Reading an antibody interface through its side chains

The starting design is an antibody Fv whose heavy chain (HC) and light chain (LC) sit across the strands and loops of an immunoglobulin-like domain-containing protein from Bacillus cereus.

Target sequence: EVVASKGTQELKRVTVNVKESEEPNYILTAKDYTIGDLYIEGEYDPIATKVVLYVEGVAVKNSSLNPTDYTYQVAAESHVTNKNQKVEVVASKGTQELKRITVNVK

Starting design: VH: QVQLVESGPEMRKPGESLKISCKTSGYSSNYLFIAWVRQLPGKGLQWMGIIYSLISLIRYHPSVQGHVTMSTDSSLTTAYLQWSSLKASDTGIYYCARPVVDEKYPHISYSWGQGTLVTVSS VL: DIQLTQSPDSLAVSLGERATINCKSSQSLLGFFSGDNRLAWYQHKSGQPPKLLFFWASTRASGVSDRFSGSGSGTDFTLTIDNLQAEDVALYYCQHYDIMSSNFGQGTKLEIK

A model of the two together, with the target as the first chain:
Amino acid sequence: EVVASKGTQELKRVTVNVKESEEPNYILTAKDYTIGDLYIEGEYDPIATKVVLYVEGVAVKNSSLNPTDYTYQVAAESHVTNKNQKVEVVASKGTQELKRITVNVK
Amino acid sequence: QVQLVESGPEMRKPGESLKISCKTSGYSSNYLFIAWVRQLPGKGLQWMGIIYSLISLIRYHPSVQGHVTMSTDSSLTTAYLQWSSLKASDTGIYYCARPVVDEKYPHISYSWGQGTLVTVSS
Amino acid sequence: DIQLTQSPDSLAVSLGERATINCKSSQSLLGFFSGDNRLAWYQHKSGQPPKLLFFWASTRASGVSDRFSGSGSGTDFTLTIDNLQAEDVALYYCQHYDIMSSNFGQGTKLEIK
């Protein structure tokens, strides 16, 4: 792969074998969610300060977190109403997104 | 693939110091997340504690707190377990282990080192 | 501090028969919000690292024979090995785990009668 560019960042490029540091694989899980259940539930990484429910790409609800055992729940019944919705949970440290996963909806 | 390679077997006398190591590879070196588990002769597995560098946290099982020290190197690729004064009762096999974090089996399963035999005898 | 007590401490079972190992926790192992039982079972043979058999009490780990089963909830858990084989001779441990702490039961030695 060859890139010609302007500026110091893009002046010259050779094929790069990328071995730079990877993002940590932060802990974030979500149990399968059945339409009609009250909550989406799971586990979160101790570094995270919040876990937020997204539906169709929009933040809709913050989770309750238990910092003793790092489990969370988020009210989902009124937000997740059919199996075809794109449902995600996102863990963050302050404003920094750490990890985003898809919730399997049944 | 995550691999954990522990330092070789050690022989010591009571009262001597010792530092054993667990070198990690096959994942990012930005942090360490390492538990220590030991098996003493005639006894079962004993979880000793855990170090998680991303939150600067070290937690010891009460049975070993004050007796051992967990630490890391500055590059965050090697975890250490260390005694300032060994006892004969420390003789055993010491495993380092990393919680495996994935979407299906987060932190529940460990990737294990091969174990370090520590022998403490007069 | 969660304590796990296994019974029996040792067990001798004839080939082809069923082995049953119990684990009792001093506190519920259910995750506060998640409601999953945070209990694992391990097999440990001399000279090898421990091998995970079950997590969440009853979820079989990859590569574990269907002769093994895990059951129970809260504070009382059971590992069952049907059709016992010679290769099943080992020490067996229950383990409580969360992200930042763990404890093992004292272990159960399984032998062929």

Residues are numbered sequentially along each chain, not by an antibody convention. Every structure here, like every gain, loss or tie, is computed rather than measured.

The heavy chain's first two binding loops meet target loop residues Glu22, Pro24 and Asp45 to Ile47, while its third reaches target Ile27 and Thr29. LC Phe33 lies across target strands, and LC Asp36 and LC Arg38 form salt bridges. Each candidate is compared with the baseline, the best design so far.

What happens if we change HC tyrosine 52 to phenylalanine? Predicted binding is far weaker, and tyrosine stays. In the second HC loop, tyrosine rests against target Asp45 and Pro46 and hydrogen-bonds to that aspartate. Phenylalanine lacks only the hydroxyl, which suggests that a polar partner for the aspartate matters. The candidate cannot be placed reliably on the target, so its contacts are unknown.

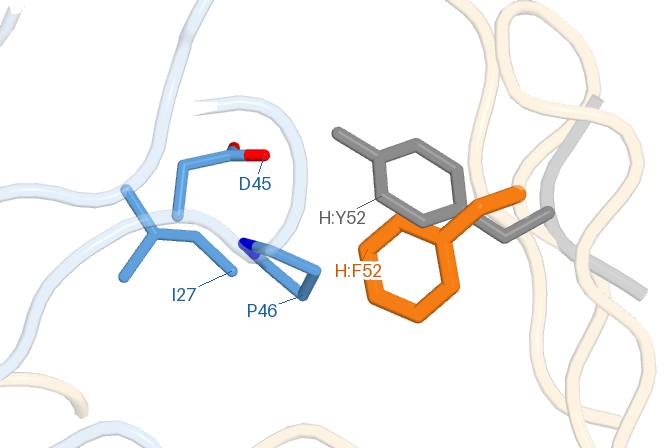
HC tyrosine 52 to phenylalanine, with the old side chain gray, the new one orange, and target Ile27, Asp45 and Pro46 blue. Here and below, any dashes link polar atoms that lie close in one sampled model; only those that persist from model to model count as bonds in the text.

How does HC tyrosine 31 to methionine fare, in the first HC loop? It ranks about the same and is not kept. The ring lies against target Pro24, whereas methionine finds no lasting partner. The pose shifts: HC Asn30 meets target Asn25, for example, while LC Phe32 loses its backbone hydrogen bond to target Asp69. Such exchanges may cancel out.

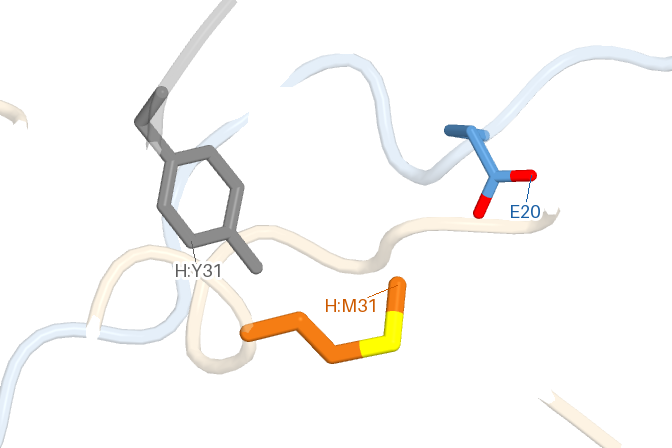
HC tyrosine 31 to methionine, with target Glu20 and the old binder overlaid on the new pose.

What about HC proline 106 to alanine, in the third HC loop? This candidate ranks higher and becomes the baseline. Both residues sit against target Thr29, so the contacts do not explain the gain. Alanine frees the backbone from proline's ring, but nothing establishes that as the cause.

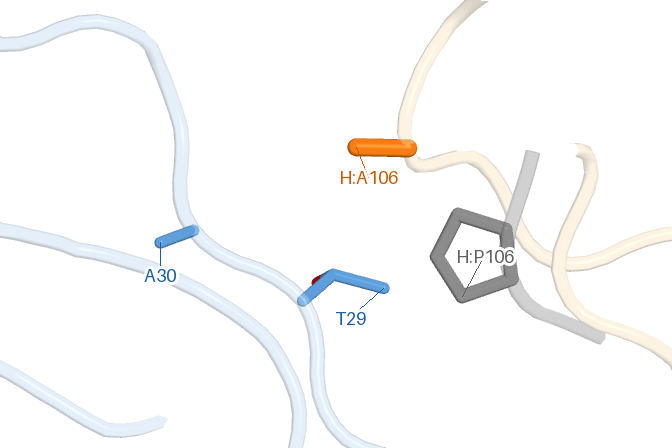
HC proline 106 to alanine, with target Thr29 and Ala30 and the old binder overlaid on the new pose.

Does it matter if we add a side chain, changing HC glycine 26 to leucine? Predicted binding hardly changes, so glycine remains. This first-loop glycine has no consistent contact, and leucine only grazes target Glu22, a charged residue with little to offer a hydrocarbon side chain.

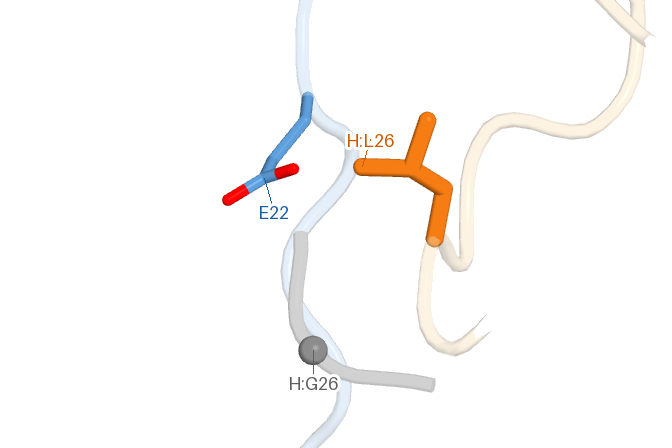
HC glycine 26 to leucine, with target Glu22 and the old binder overlaid on the new pose.

What would you expect from HC arginine 59 to leucine, which removes a charge from the second loop? It is predicted to be tolerated, with no gain to carry forward. Arginine only brushes target Tyr70, and leucine has no steady contact, so there is probably little to lose. HC Leu54 also parts from target Ile47 without evident cost.

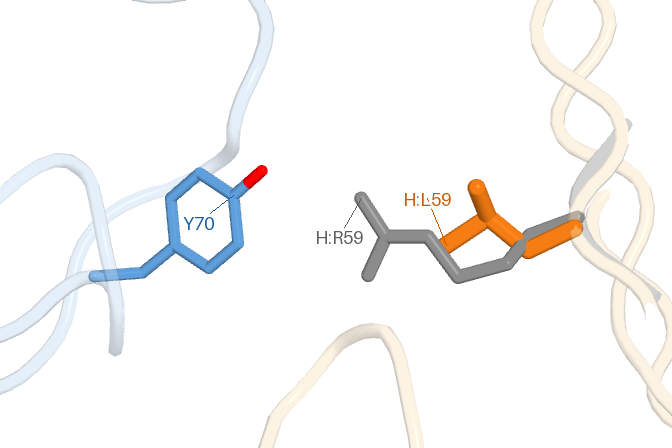
HC arginine 59 to leucine, shown with target Tyr70.

Suppose we change HC serine 28 to glycine: what follows? Predicted binding is stronger, and glycine joins HC Ala106 in the baseline. Serine lightly touches target Glu20, Ser21 and Glu22; glycine skims target Glu20, Ser21, Pro24 and Asn25. The firmer additions come from its neighbours, as HC Tyr27 settles against target Asn25 and HC Asn30 against target Pro24. Glycine's small size and backbone freedom may let the whole loop fit more closely.

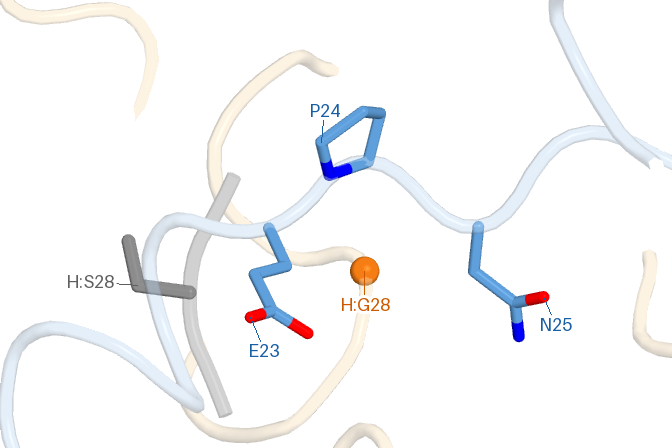
HC serine 28 to glycine, with target Glu23, Pro24 and Asn25 and the old binder overlaid on the new pose.

Where does HC proline 99 to isoleucine land? It ranks level with the baseline, which stands. This third-loop proline just reaches target Ile27, while isoleucine holds no contact. Elsewhere, the first HC loop gives up contacts with target Pro24 and Asn25, perhaps offset by HC Leu54 meeting target Pro24 and LC Ser34 meeting target Gly42.

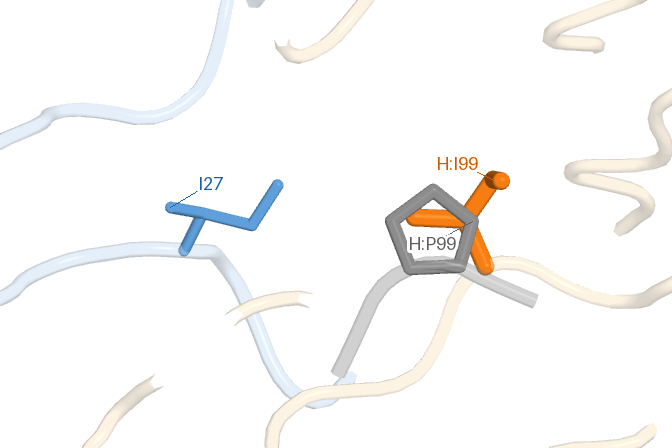
HC proline 99 to isoleucine, shown with target Ile27.

What does an extra methyl group do in HC serine 29 to threonine? The predicted effect is neutral, and serine stays. Its faint contact with target Ser21 disappears, consistent with a peripheral role for this first-loop side chain. LC Arg38 also loses its hydrogen bond to the backbone of target Asp69, without an apparent penalty.

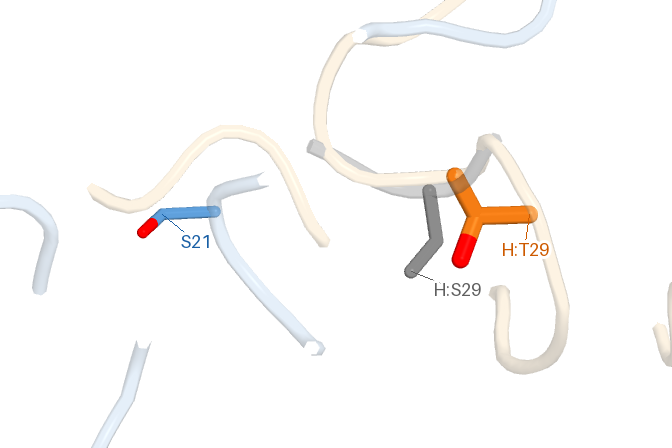
HC serine 29 to threonine, shown with target Ser21.

How does the first LC loop respond to LC arginine 38 to histidine? The candidate ranks about the same and is set aside. Arginine forms salt bridges with target Glu43 and Asp69 and hydrogen-bonds to the latter's backbone. Histidine, shorter and mostly uncharged, merely brushes target Asp69 and Thr71. New packing, including LC Trp56 against target Lys31 and LC Asp98 against target Asp69, may compensate. Even convincing salt bridges can be dispensable in a prediction.

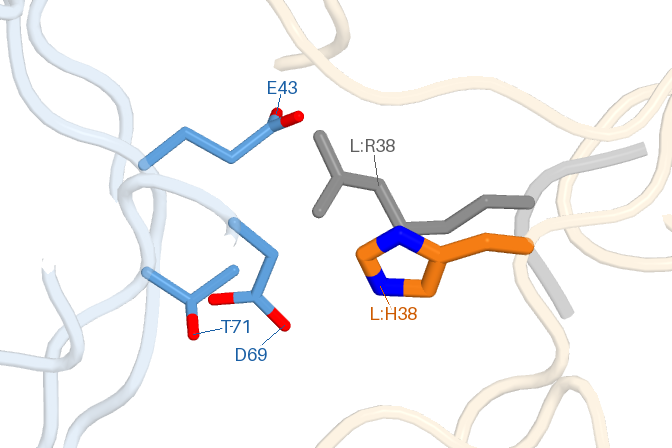
LC arginine 38 to histidine, shown with target Glu43, Asp69 and Thr71.

And LC methionine 100 to proline, in the third LC loop? This replacement is predicted to be damaging, so methionine remains. Its long, flexible side chain spans target Pro46 and Tyr70, whereas proline retains only the tyrosine contact. HC Phe33 and HC Ile55 pick up target Pro46, but other contacts go, including HC Ile108 against target Glu43. Shorter nonpolar reach or a constrained backbone could account for the decline.

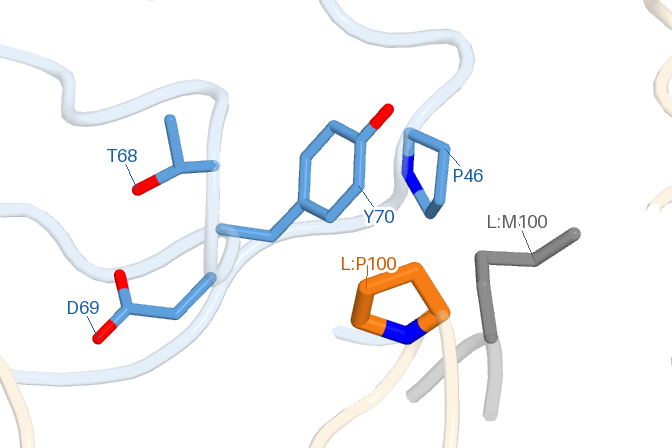
LC methionine 100 to proline, shown with target Pro46, Thr68, Asp69 and Tyr70.

What comes of changing HC tyrosine 27 to asparagine? Predicted binding is much the same, and the baseline keeps tyrosine. The ring lies against target Glu23 and Asn25, while the smaller amide holds neither. HC Leu54 also trades target Tyr26 and Ile47 for target Pro24. The ring's packing appears optional, although the contacts do not show why losing it costs so little.

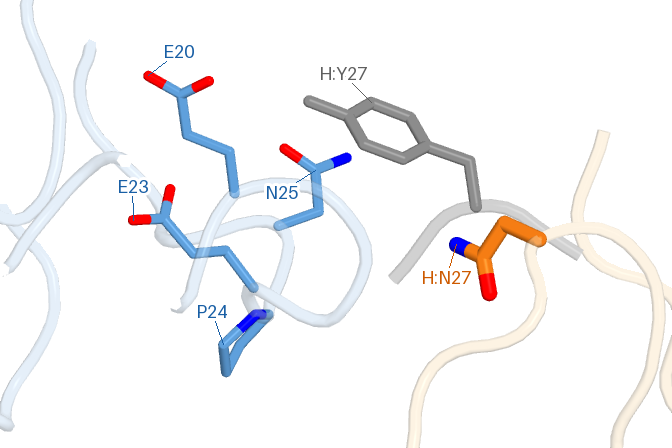
HC tyrosine 27 to asparagine, shown with target Glu20, Glu23, Pro24 and Asn25.

What is the effect of LC serine 34 to threonine, in the first LC loop? It is predicted to be advantageous and enters the baseline. Both residues hydrogen-bond through their backbone to target Lys31, but threonine also nestles against target Lys31, Glu41, Gly42 and Thr71. Its extra methyl group plausibly fills a small space against the strands while preserving the existing bond.

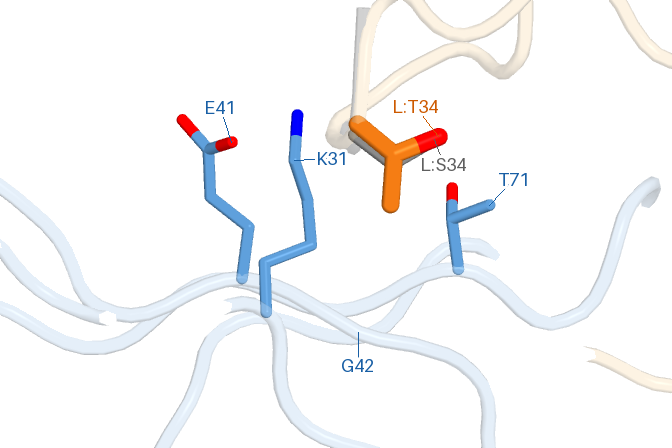
LC serine 34 to threonine, shown with target Lys31, Glu41, Gly42 and Thr71.

Nearby, how does LC phenylalanine 32 to tyrosine compare? It ranks alongside the baseline and is not adopted. Either residue leans on target Asn66 and makes a backbone hydrogen bond to target Asp69. The added hydroxyl finds no new partner, which probably explains the tie.

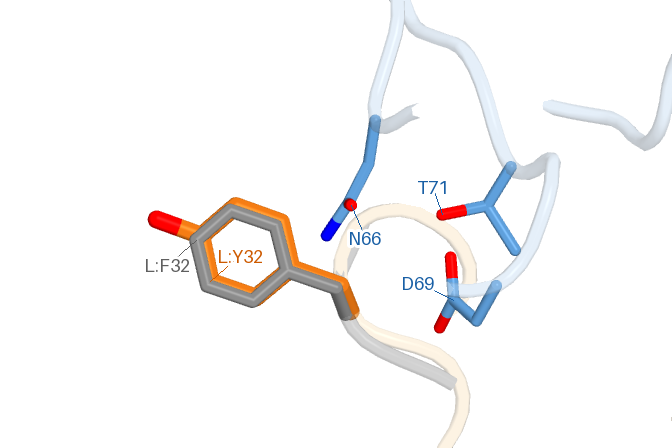
LC phenylalanine 32 to tyrosine, shown with target Asn66, Asp69 and Thr71.

What if we revisit the second HC loop with HC tyrosine 52 to arginine? The replacement is predicted to be tolerated, but offers no gain, so tyrosine stays. Arginine exchanges tyrosine's hydrogen bond and packing for a salt bridge with target Asp45 and a hydrogen bond to the backbone of target Asn25. Contacts in the first HC loop rearrange too. Tyrosine and arginine can both donate a hydrogen bond to the aspartate, while phenylalanine cannot, suggesting that polar pairing matters more here than an aromatic ring.

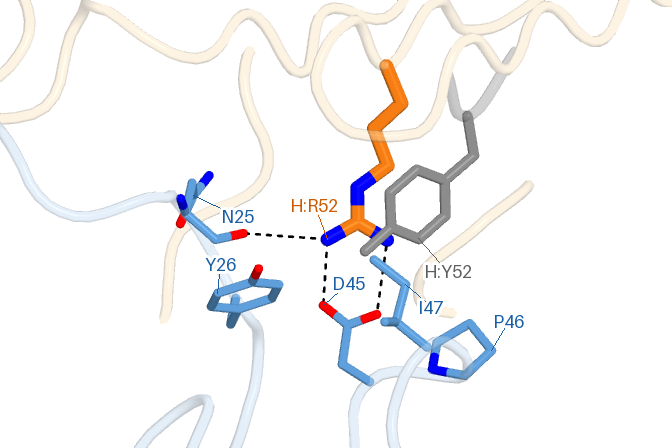
HC tyrosine 52 to arginine, shown with target Asn25, Tyr26, Asp45, Pro46 and Ile47.

What happens on reversing an earlier replacement, with HC alanine 106 to proline? The ranking barely moves, and alanine is retained. In this baseline alanine only grazes target Thr29 and Ala30. Proline sits more firmly against that threonine, but HC Tyr27 loses its packing and HC Gly28 loses its backbone-to-backbone hydrogen bond with target Glu23. Alanine's earlier advantage may therefore depend on the surrounding sequence.

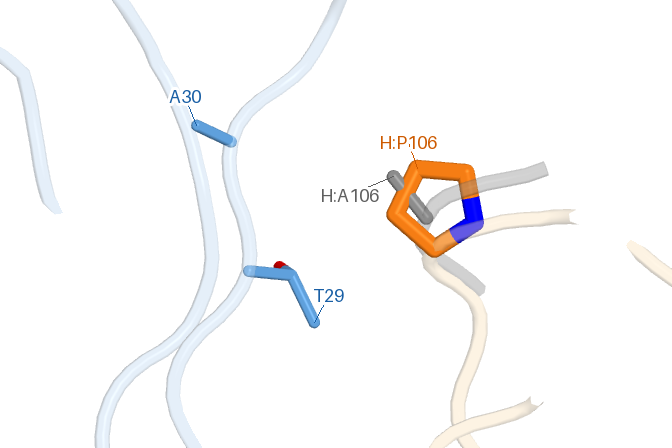
HC alanine 106 to proline, shown with target Thr29 and Ala30.

The best design overall carries HC proline 106 to alanine, HC serine 28 to glycine and LC serine 34 to threonine. It ranks far higher than the start, and its interface is predicted with confidence.

Final design: VH: QVQLVESGPEMRKPGESLKISCKTSGYGSNYLFIAWVRQLPGKGLQWMGIIYSLISLIRYHPSVQGHVTMSTDSSLTTAYLQWSSLKASDTGIYYCARPVVDEKYAHISYSWGQGTLVTVSS VL: DIQLTQSPDSLAVSLGERATINCKSSQSLLGFFTGDNRLAWYQHKSGQPPKLLFFWASTRASGVSDRFSGSGSGTDFTLTIDNLQAEDVALYYCQHYDIMSSNFGQGTKLEIK

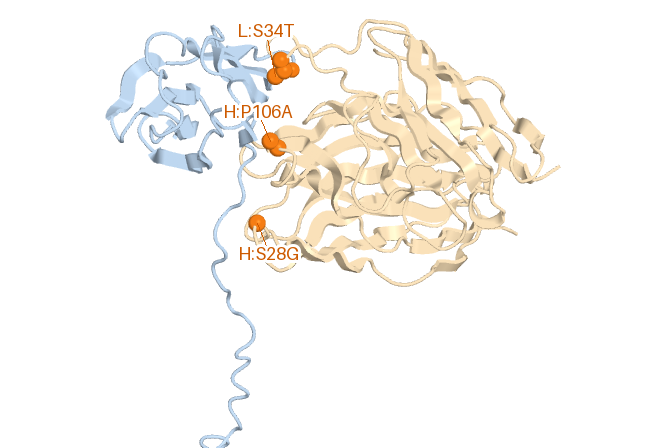
The final complex, with the target pale blue, the binder pale orange and side chains that differ from the start as orange spheres.

So what does this target want from a binder? The predictions favor a hydrogen-bond donor at HC position 52, tyrosine or arginine, facing target Asp45. They favor threonine over serine at LC position 34, methionine over proline at LC position 100 to span target Pro46 and Tyr70, and glycine at HC position 28 beside the target loop around Pro24. Support for alanine at HC position 106 is less consistent.

The modelled interface also rests on aromatic LC Phe33 across the target strands, and on nonpolar LC Ile99, HC Val101 and HC Ile108 around target Ile27, although no candidate tests these positions. Several other first-loop HC side chains, and even the salt-bridging LC Arg38, accept a replacement with little predicted effect. What the predictions discourage is stripping the polar group from HC position 52 or putting proline at LC position 100.